# Designing a minibinder against a DnaJ like chaperone protein

The target is a DnaJ like chaperone protein from Gammaproteobacteria, possibly a single domain of it.

Target sequence: MDQLEAMLRGAYAGQAGGTSNYSTSQQIDDAYKVLGVSSEASDQEIKRAYRKLMSENHPDKLAGRGMPESMRDMAEERTREISHAYDVIKEARSKGH

Starting binder: SLSAEDKKVLRRTAKFQIDEMKGMVREIELAAASGSAAPDDAEDRRDAKKAIKRNKKFRKELQ

The predicted pose of the binder on its target:
């Protein structure tokens, strides 16, 4: 009970004082870095950055002989990272209205 | 030298990219139809279509 209440108070405190939004704000900041755009970029600029990064992330480049398993994992991870970053930004901006 | 698991991961990654690029093409085509096309949309559409074809070819090669 006290532990659950502390978690809820941490969330409210962060929302009111920025503390529980610290990790959310860091996630948003990191998402802009992943897409390589400013947090002041327009929605169209962000969409284009996502489009360019996704279209340039070619998994067939990693199918060559001698490709280590970690490079294959990194390609899938990069694809997920780009997609996740775009989703984080879209959600953050939707809620900012 | 590609294992079955490697092929599965790469085919899954390529399918995800195909689906995302198709969504982008649809968004661009809808914007053009409504007269709201952005200057970069034509280049982005061409790049997305190339990526779709490249990923589809790649997925077939992995079968």
């Amino acid at each position: 009970m006290d532990q659950l209440e502390a978690m809820l108070r941490g969330a409210y405190a962060g929302q009111a004082g920025g503390t529980s939004n610290y990790s959310t704000s860091q996630q948003i900041d990191d998402a802009y870095k992943v897409l390589g755009v400013s947090s002041e970029a327009s929605d169209q600029e962000i969409k284009r950055a996502y489009r360019k990064l996704m279209s340039e992330n070619h998994p067939d480049k990693l199918a060559g002989r001698g490709m280590p398993e970690s490079m294959r994992d990194m390609a899938e991870e990069r694809t997920r990272e780009i997609s996740h970053a775009y989703d984080v930004i879209k959600e953050a901006r939707s809620k900012g209205h | 030298s590609l294992s079955a698991e490697d092929k599965k991961v790469l085919r899954r990654t390529a399918k995800f990219q195909i689906d995302e690029m198709k969504g982008m093409v649809r968004e661009i085509e809808l914007a053009a139809a409504s007269g709201s096309a952005a200057p970069d949309d034509a280049e982005d559409r061409r790049d997305a279509k190339k990526a779709i074809k490249r990923n589809k070819k790649f997925r077939k090669e992995l079968q």

Every verdict on binding comes from a prediction of the interface, so structures and outcomes alike are computed, not measured.

## Step 1: Q17S+A51H

This pair of swaps is computed to be unfavorable. Gln17, in the binder's first helix, lies against target Met54 and hydrogen-bonds to target Thr79 and the backbone of Asn57. Binder Ala51, in the second helix, has no lasting contact. Serine may be too short to reach glutamine's partners, but the variant cannot be placed reliably and histidine could also be responsible. The starting design remains the template, the best design so far on which each step builds.

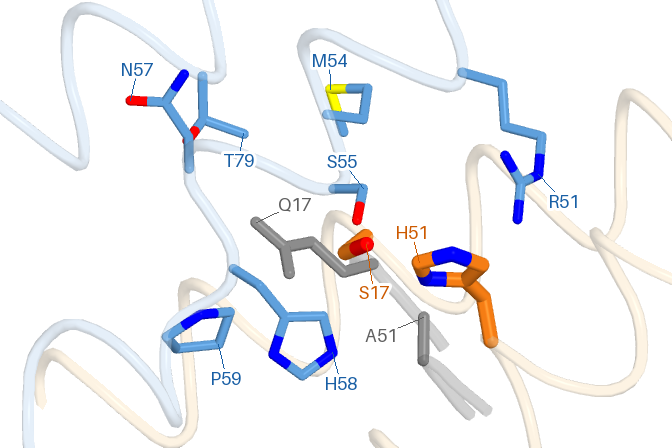
Q17S+A51H near target Met54, Asn57, Pro59 and Thr79, with old side chains in gray, new ones in orange and target residues in blue. These views use one predicted model apiece and draw its polar contacts as dashes; the text counts only contacts that most of the models share.

## Step 2: D40F

The modelled interaction gets weaker. Asp40, in the binder's second helix, rests against target Arg48 and forms a salt bridge with it. Phenylalanine is bulky and uncharged, so losing that attraction is a likely cause, although the variant's binding position is uncertain. The template keeps aspartate.

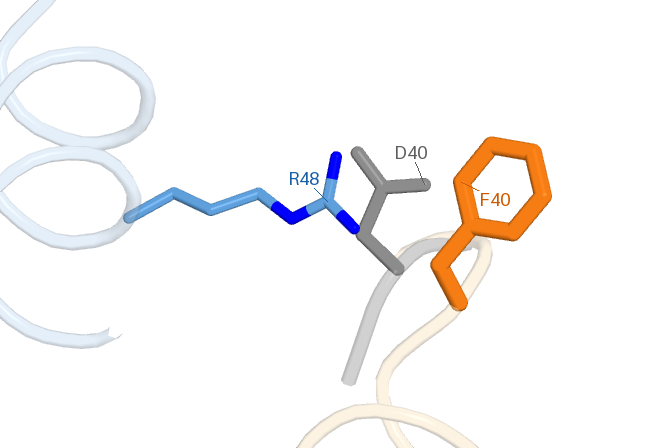
D40F beside target Arg48, with the variant laid onto the earlier design's pose.

## Step 3: D47N

Predicted affinity is essentially unchanged. Neither aspartate nor asparagine at this position in the binder's second helix makes a consistent contact with the target. A charge with no partner seems to matter little, and the swap is not carried forward.

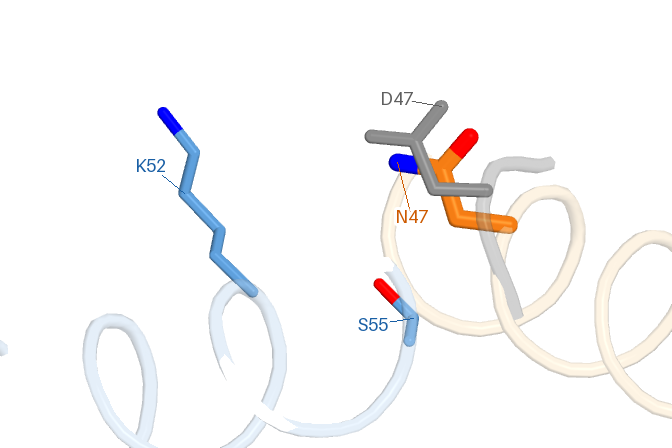
D47N with target Lys52 and Ser55.

## Step 4: D40F+K50A

Together these swaps are predicted to destabilize the complex, and no dependable pose emerges. Binder Lys50, in the second helix, has no regular partner on the target, whereas binder Asp40 again gives up its salt bridge to target Arg48. The result resembles D40F alone, so trimming the lysine offers no evident rescue. The template stands.

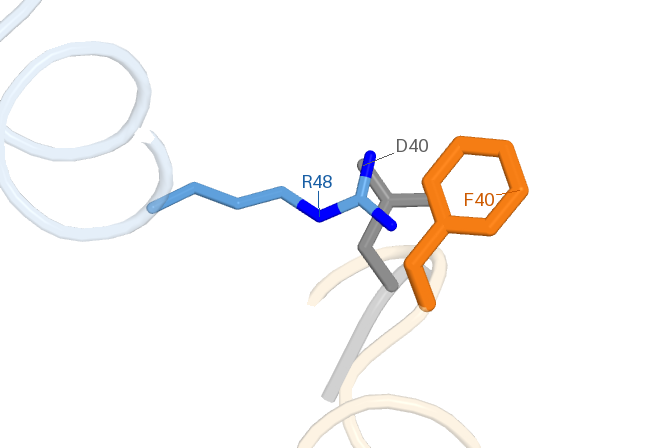
D40F and target Arg48, with the variant superimposed on the earlier design's pose.

## Step 5: E43D+F58R

This combination is expected to reduce affinity and is set aside. In the binder's second helix, Glu43 only grazes target Arg48, while Phe58 covers target Pro59, Asp60 and Ala63. Proline and alanine offer a nonpolar surface that probably suits an aromatic ring better than a charged arginine. With the variant's placement in doubt, the shortened acid cannot be ruled out as a cause.

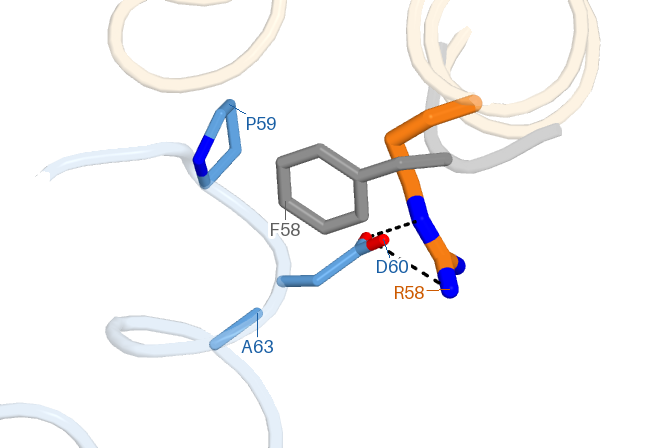
F58R with target Pro59, Asp60 and Ala63.

## Step 6: D6W+D41Q

The outcome is computed to be unfavorable, leaving the template as it is. Asp6, in the binder's first helix, leans on target Arg72 and pairs with its charge. Asp41, in the second helix, forms a salt bridge with target Arg51. Tryptophan and glutamine are both neutral, so either swap could cost useful attraction, and the unresolved pose does not tell them apart.

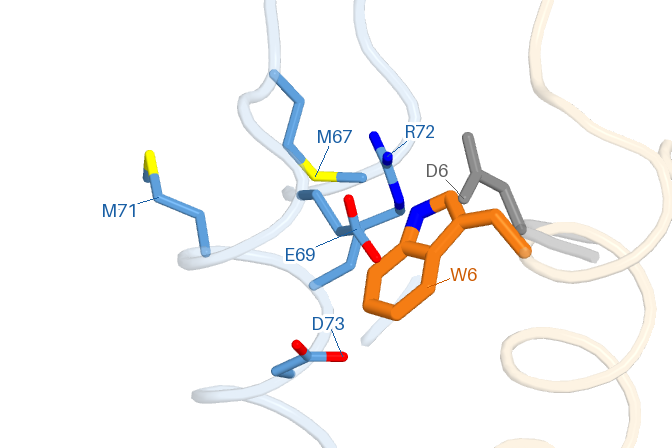
D6W near target Met67, Glu69 and Arg72, with the variant laid onto the earlier design's pose.

## Step 7: I28L+N55D

With these swaps the modelled interaction gets weaker, and neither is kept. Ile28, in the binder's first helix, sits against target Arg51, and Asn55, in the second, brushes target Pro59. Leucine changes the shape of a nonpolar contact, while aspartate puts a charge near a proline that cannot balance it. Both explanations are tentative because the variant has no reliable placement.

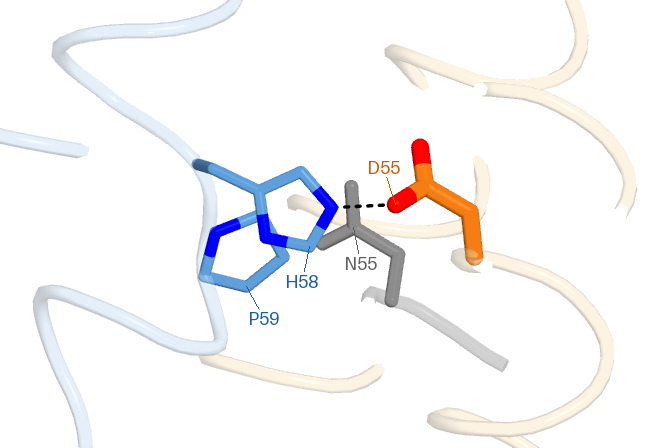
N55D beside target His58 and Pro59.

## Step 8: L10N+R54I

This pair is predicted to destabilize the complex severely. Leu10, in the binder's first helix, touches target Pro59. Arg54, in the second, lies along target His58 and Asp60, hydrogen-bonding to the former and forming a salt bridge with the latter. The swaps make a nonpolar contact polar and a charged contact nonpolar, and either mismatch might explain why no clear pose is found. The template is unchanged.

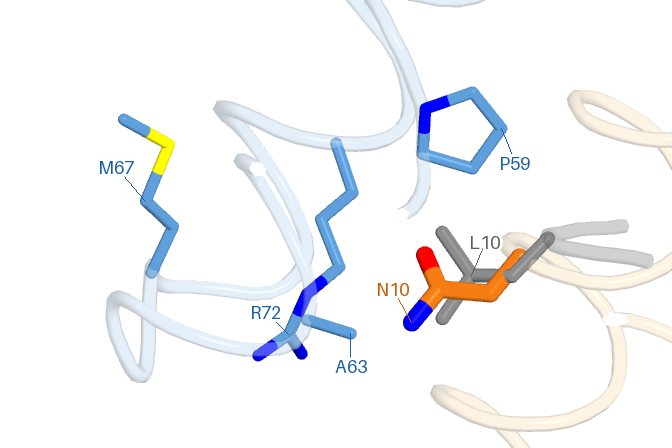
L10N with target Pro59, Ala63, Met67 and Arg72.

## Step 9: Q17L

This swap is expected to enhance affinity. Binder Gln17 loses its hydrogen bonds to target Thr79 and the Asn57 backbone, but leucine nestles among target Met54, Asn57, Pro59 and Thr79. The site has considerable nonpolar surface, and broader packing apparently makes up for the lost bonds. Leucine also reaches farther than the serine of step 1, suggesting that filling this space matters. The Leu17 design becomes the template.

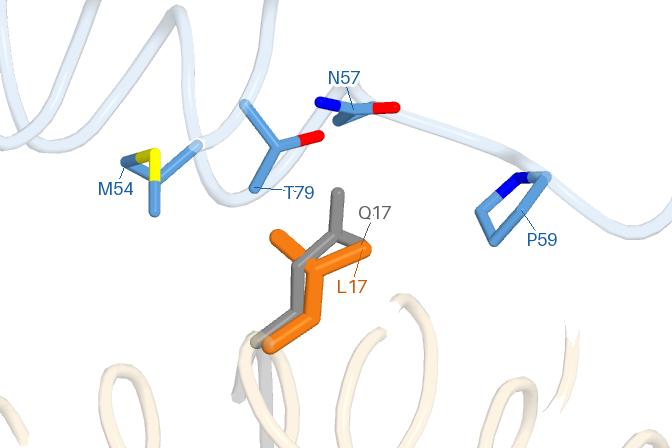
Q17L among target Met54, Asn57, Pro59 and Thr79.

## Step 10: D40F+A48V

On the new template, these swaps are computed to be strongly unfavorable and are dropped. Binder Ala48, in the second helix, has no persistent contact, while replacing binder Asp40 removes the acid paired with target Arg48. The variant cannot be positioned with confidence. Since D40F has already lowered predicted affinity alone, this result says little about valine.

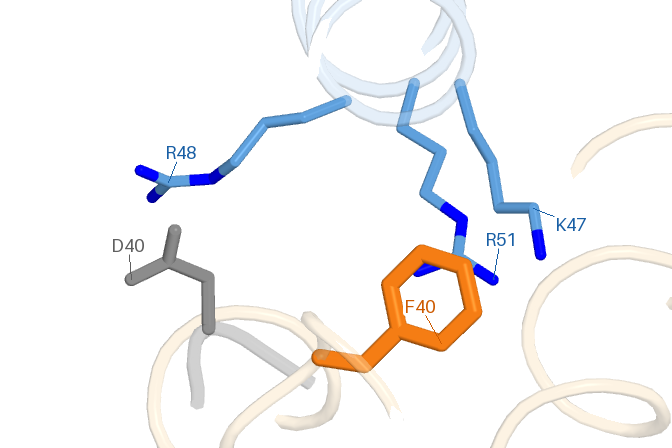
D40F near target Lys47, Arg48 and Arg51, with the variant overlaid on the earlier design's pose.

## Step 11: D40F

The modelled interaction gets much weaker with this swap alone, and the pose is again uncertain. Phenylalanine is therefore enough to produce a large predicted loss like that of step 10. The salt bridge from binder Asp40 to target Arg48 appears important with either glutamine or leucine at binder position 17, and the template retains it.

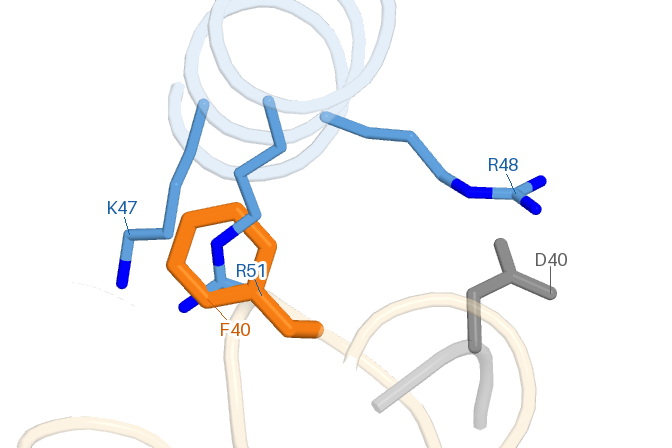
D40F with target Lys47, Arg48 and Arg51, after laying the variant onto the earlier design's pose.

## Step 12: R12K

Lysine here is expected to reduce affinity. Arg12, in the binder's first helix, forms a salt bridge with target Glu76 while sitting near the like charge of target Arg80. Lysine preserves both relationships and also rests against Glu76, so the contacts do not explain the loss. Arginine's broad, flat charged group may engage the carboxylate better, and it stays in the template.

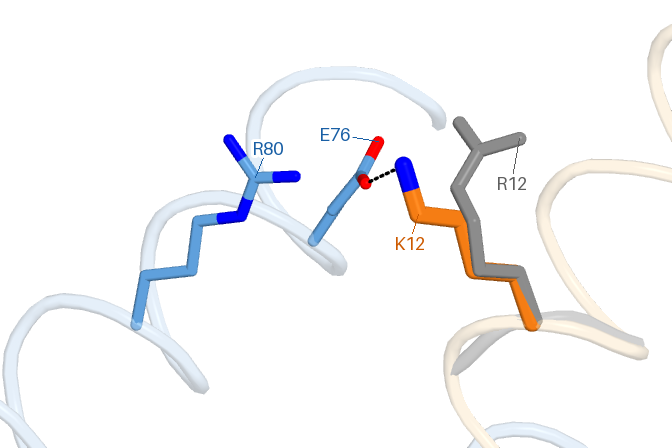
R12K with target Glu76 and Arg80.

## Step 13: K8A+D40F

A large destabilization of the complex is predicted, with no trustworthy pose. Lys8, in the binder's first helix, does not regularly touch the target. The missing salt bridge between binder Asp40 and target Arg48 could account for the result, and removing the lysine's positive charge does not visibly compensate. Both swaps are discarded.

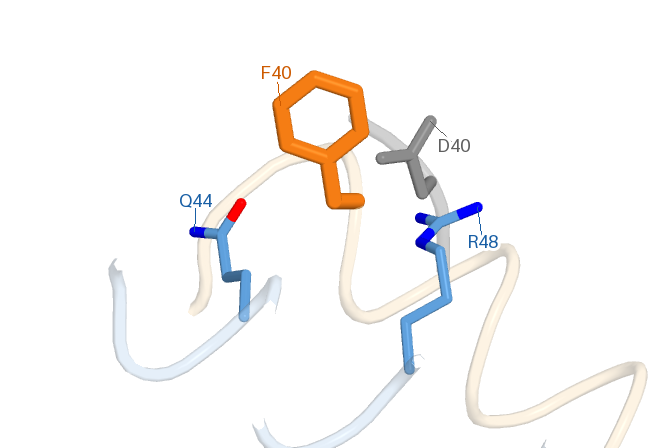
D40F near target Gln44 and Arg48.

## Step 14: D44Y

Tyrosine at this position is computed to be highly unfavorable. Asp44, in the binder's second helix, contacts target Arg48 and Arg51 and forms salt bridges with both. A large neutral ring cannot balance those charges and may crowd the arginines, though the variant's placement is too doubtful to show this. Aspartate is retained.

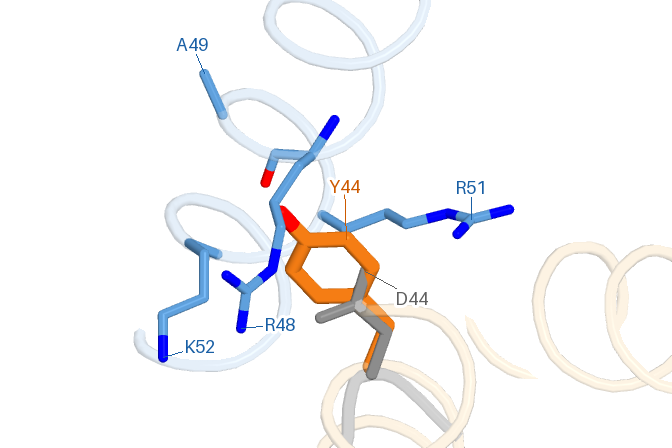
D44Y near target Arg48, Arg51 and Lys52, with the variant laid onto the earlier design's pose.

## Step 15: L10I

This swap is expected to reduce affinity sharply. In the template, binder Leu10 fits against target Pro59 and Ala63, whereas the isoleucine variant finds no convincing pose. The residues are equal in size and both nonpolar, but isoleucine branches closer to the backbone and favors helices less. Shape therefore seems to matter here as well as hydrophobicity, and leucine stays.

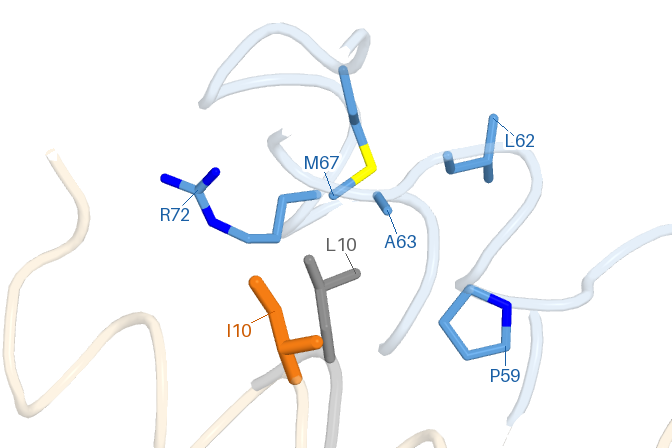
L10I with target Pro59, Leu62, Ala63 and Met67.

## Step 16: L30A+D40F

Once these swaps are made, the modelled interaction is far weaker and its geometry uncertain. Leu30, in the binder's first helix, makes no sustained contact with the target. Binder Asp40 again loses its pairing with target Arg48, and because D40F alone gives a large predicted loss, the alanine's effect cannot be read. The template carries on unchanged.

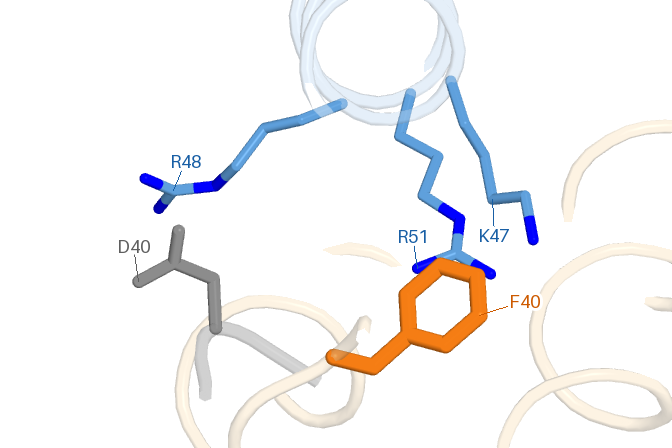
D40F beside target Lys47, Arg48 and Arg51, with the variant superimposed on the earlier design's pose.

## Step 17: L17Q+A48V

This pair is predicted to stabilize the complex greatly and becomes the template. Binder Gln17 gives up leucine's packing against target Asn57 and Pro59, still touches Met54 and Thr79, and regains hydrogen bonds to Thr79 and the Asn57 backbone. Binder Val48 lightly touches target Arg51 and Ser55, where alanine had no steady contact.

Elsewhere, binder Met24 gains contact with target Met54, and binder Thr13 loses contact with target Pro59. Binder Arg54 no longer lies against target Asp60, though their salt bridge persists, and it is no longer near the like charge of target Lys61.

Restoring glutamine leaves A48V as the only difference from the start, and this design is computed to be far more favorable than that one too. That comparison isolates valine's benefit, but does not show that glutamine beats leucine when valine is present. Valine's faint contacts hardly explain so large a gain; it may adjust how the binder's helices sit against the target.

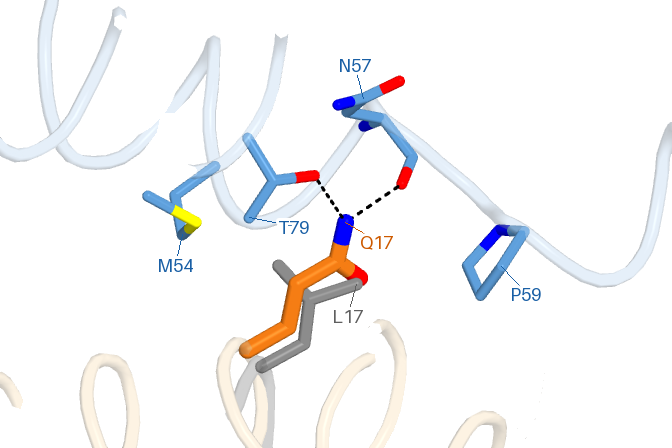
L17Q among target Met54, Asn57, Pro59 and Thr79.

## Step 18: M21Y

A steep reduction in affinity is expected from this swap. Met21, in the binder's first helix, lies against target Met54 and Ser55. Methionine can flex to follow that helical surface, whereas tyrosine's rigid ring may be too large for the space. No reliable pose is available to confirm this, and the template keeps methionine.

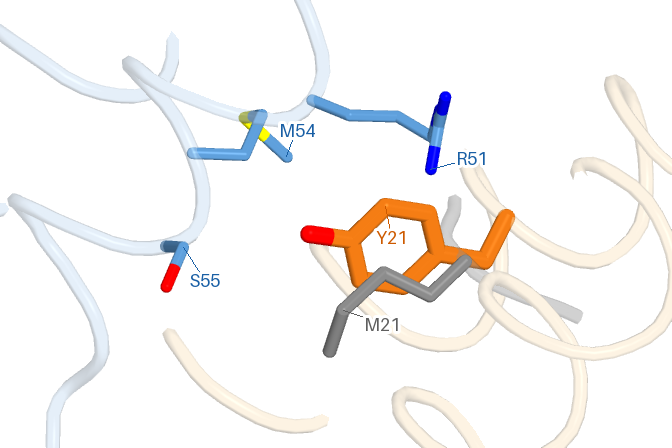
M21Y with target Arg51, Met54 and Ser55.

## The final design

The best design overall comes from step 17 and differs from the start only by A48V. Its interface is confidently modelled, and its predicted binding is much stronger.

Final sequence: SLSAEDKKVLRRTAKFQIDEMKGMVREIELAAASGSAAPDDAEDRRDVKKAIKRNKKFRKELQ

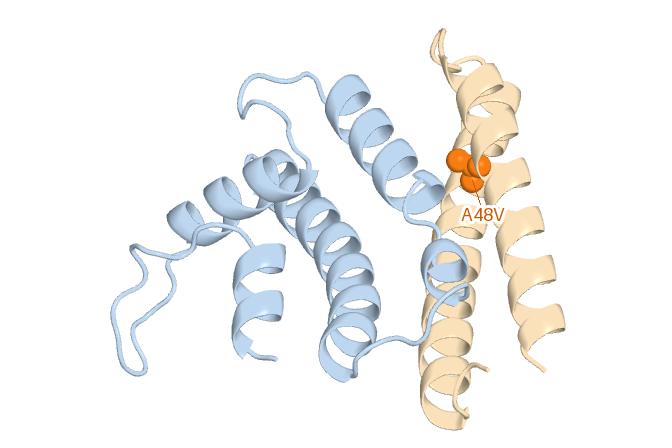
The whole final complex, with the target in pale blue, the binder in pale orange and the side chain that differs from the start as orange spheres.

## What this target wants from a binder

The predictions favor acidic side chains facing target Arg48 and Arg51, supplied by binder Asp40, Asp41, Glu43 and Asp44. The evidence is clearest at binder positions 40 and 44, where single aromatic swaps are computed to be unfavorable. Other charge pairs link binder Asp6 to target Arg72, binder Arg54 to target Asp60, and binder Arg12 to target Glu76, where arginine is preferred over lysine.

They also favor well-fitted nonpolar side chains. Binder Met21 and Met24 meet target Met54, binder Phe58 covers target Pro59 and Ala63, and binder Leu10 touches target Met67 in the final model. Binder Phe16, never varied, lies along target Thr79, Arg80 and Ser83. Binder position 17 accepts either hydrogen-bonding glutamine or space-filling leucine, and with glutamine there, valine at binder position 48 gives a large predicted gain.

The predictions argue against aromatic rings in place of binder Asp40, Asp44 or Met21, and against assuming that conservative swaps such as L10I and R12K are harmless. Swaps that are computed to be unfavorable only in pairs, including those at binder positions 6, 41, 54 and 58, call for caution, but their individual effects remain unknown.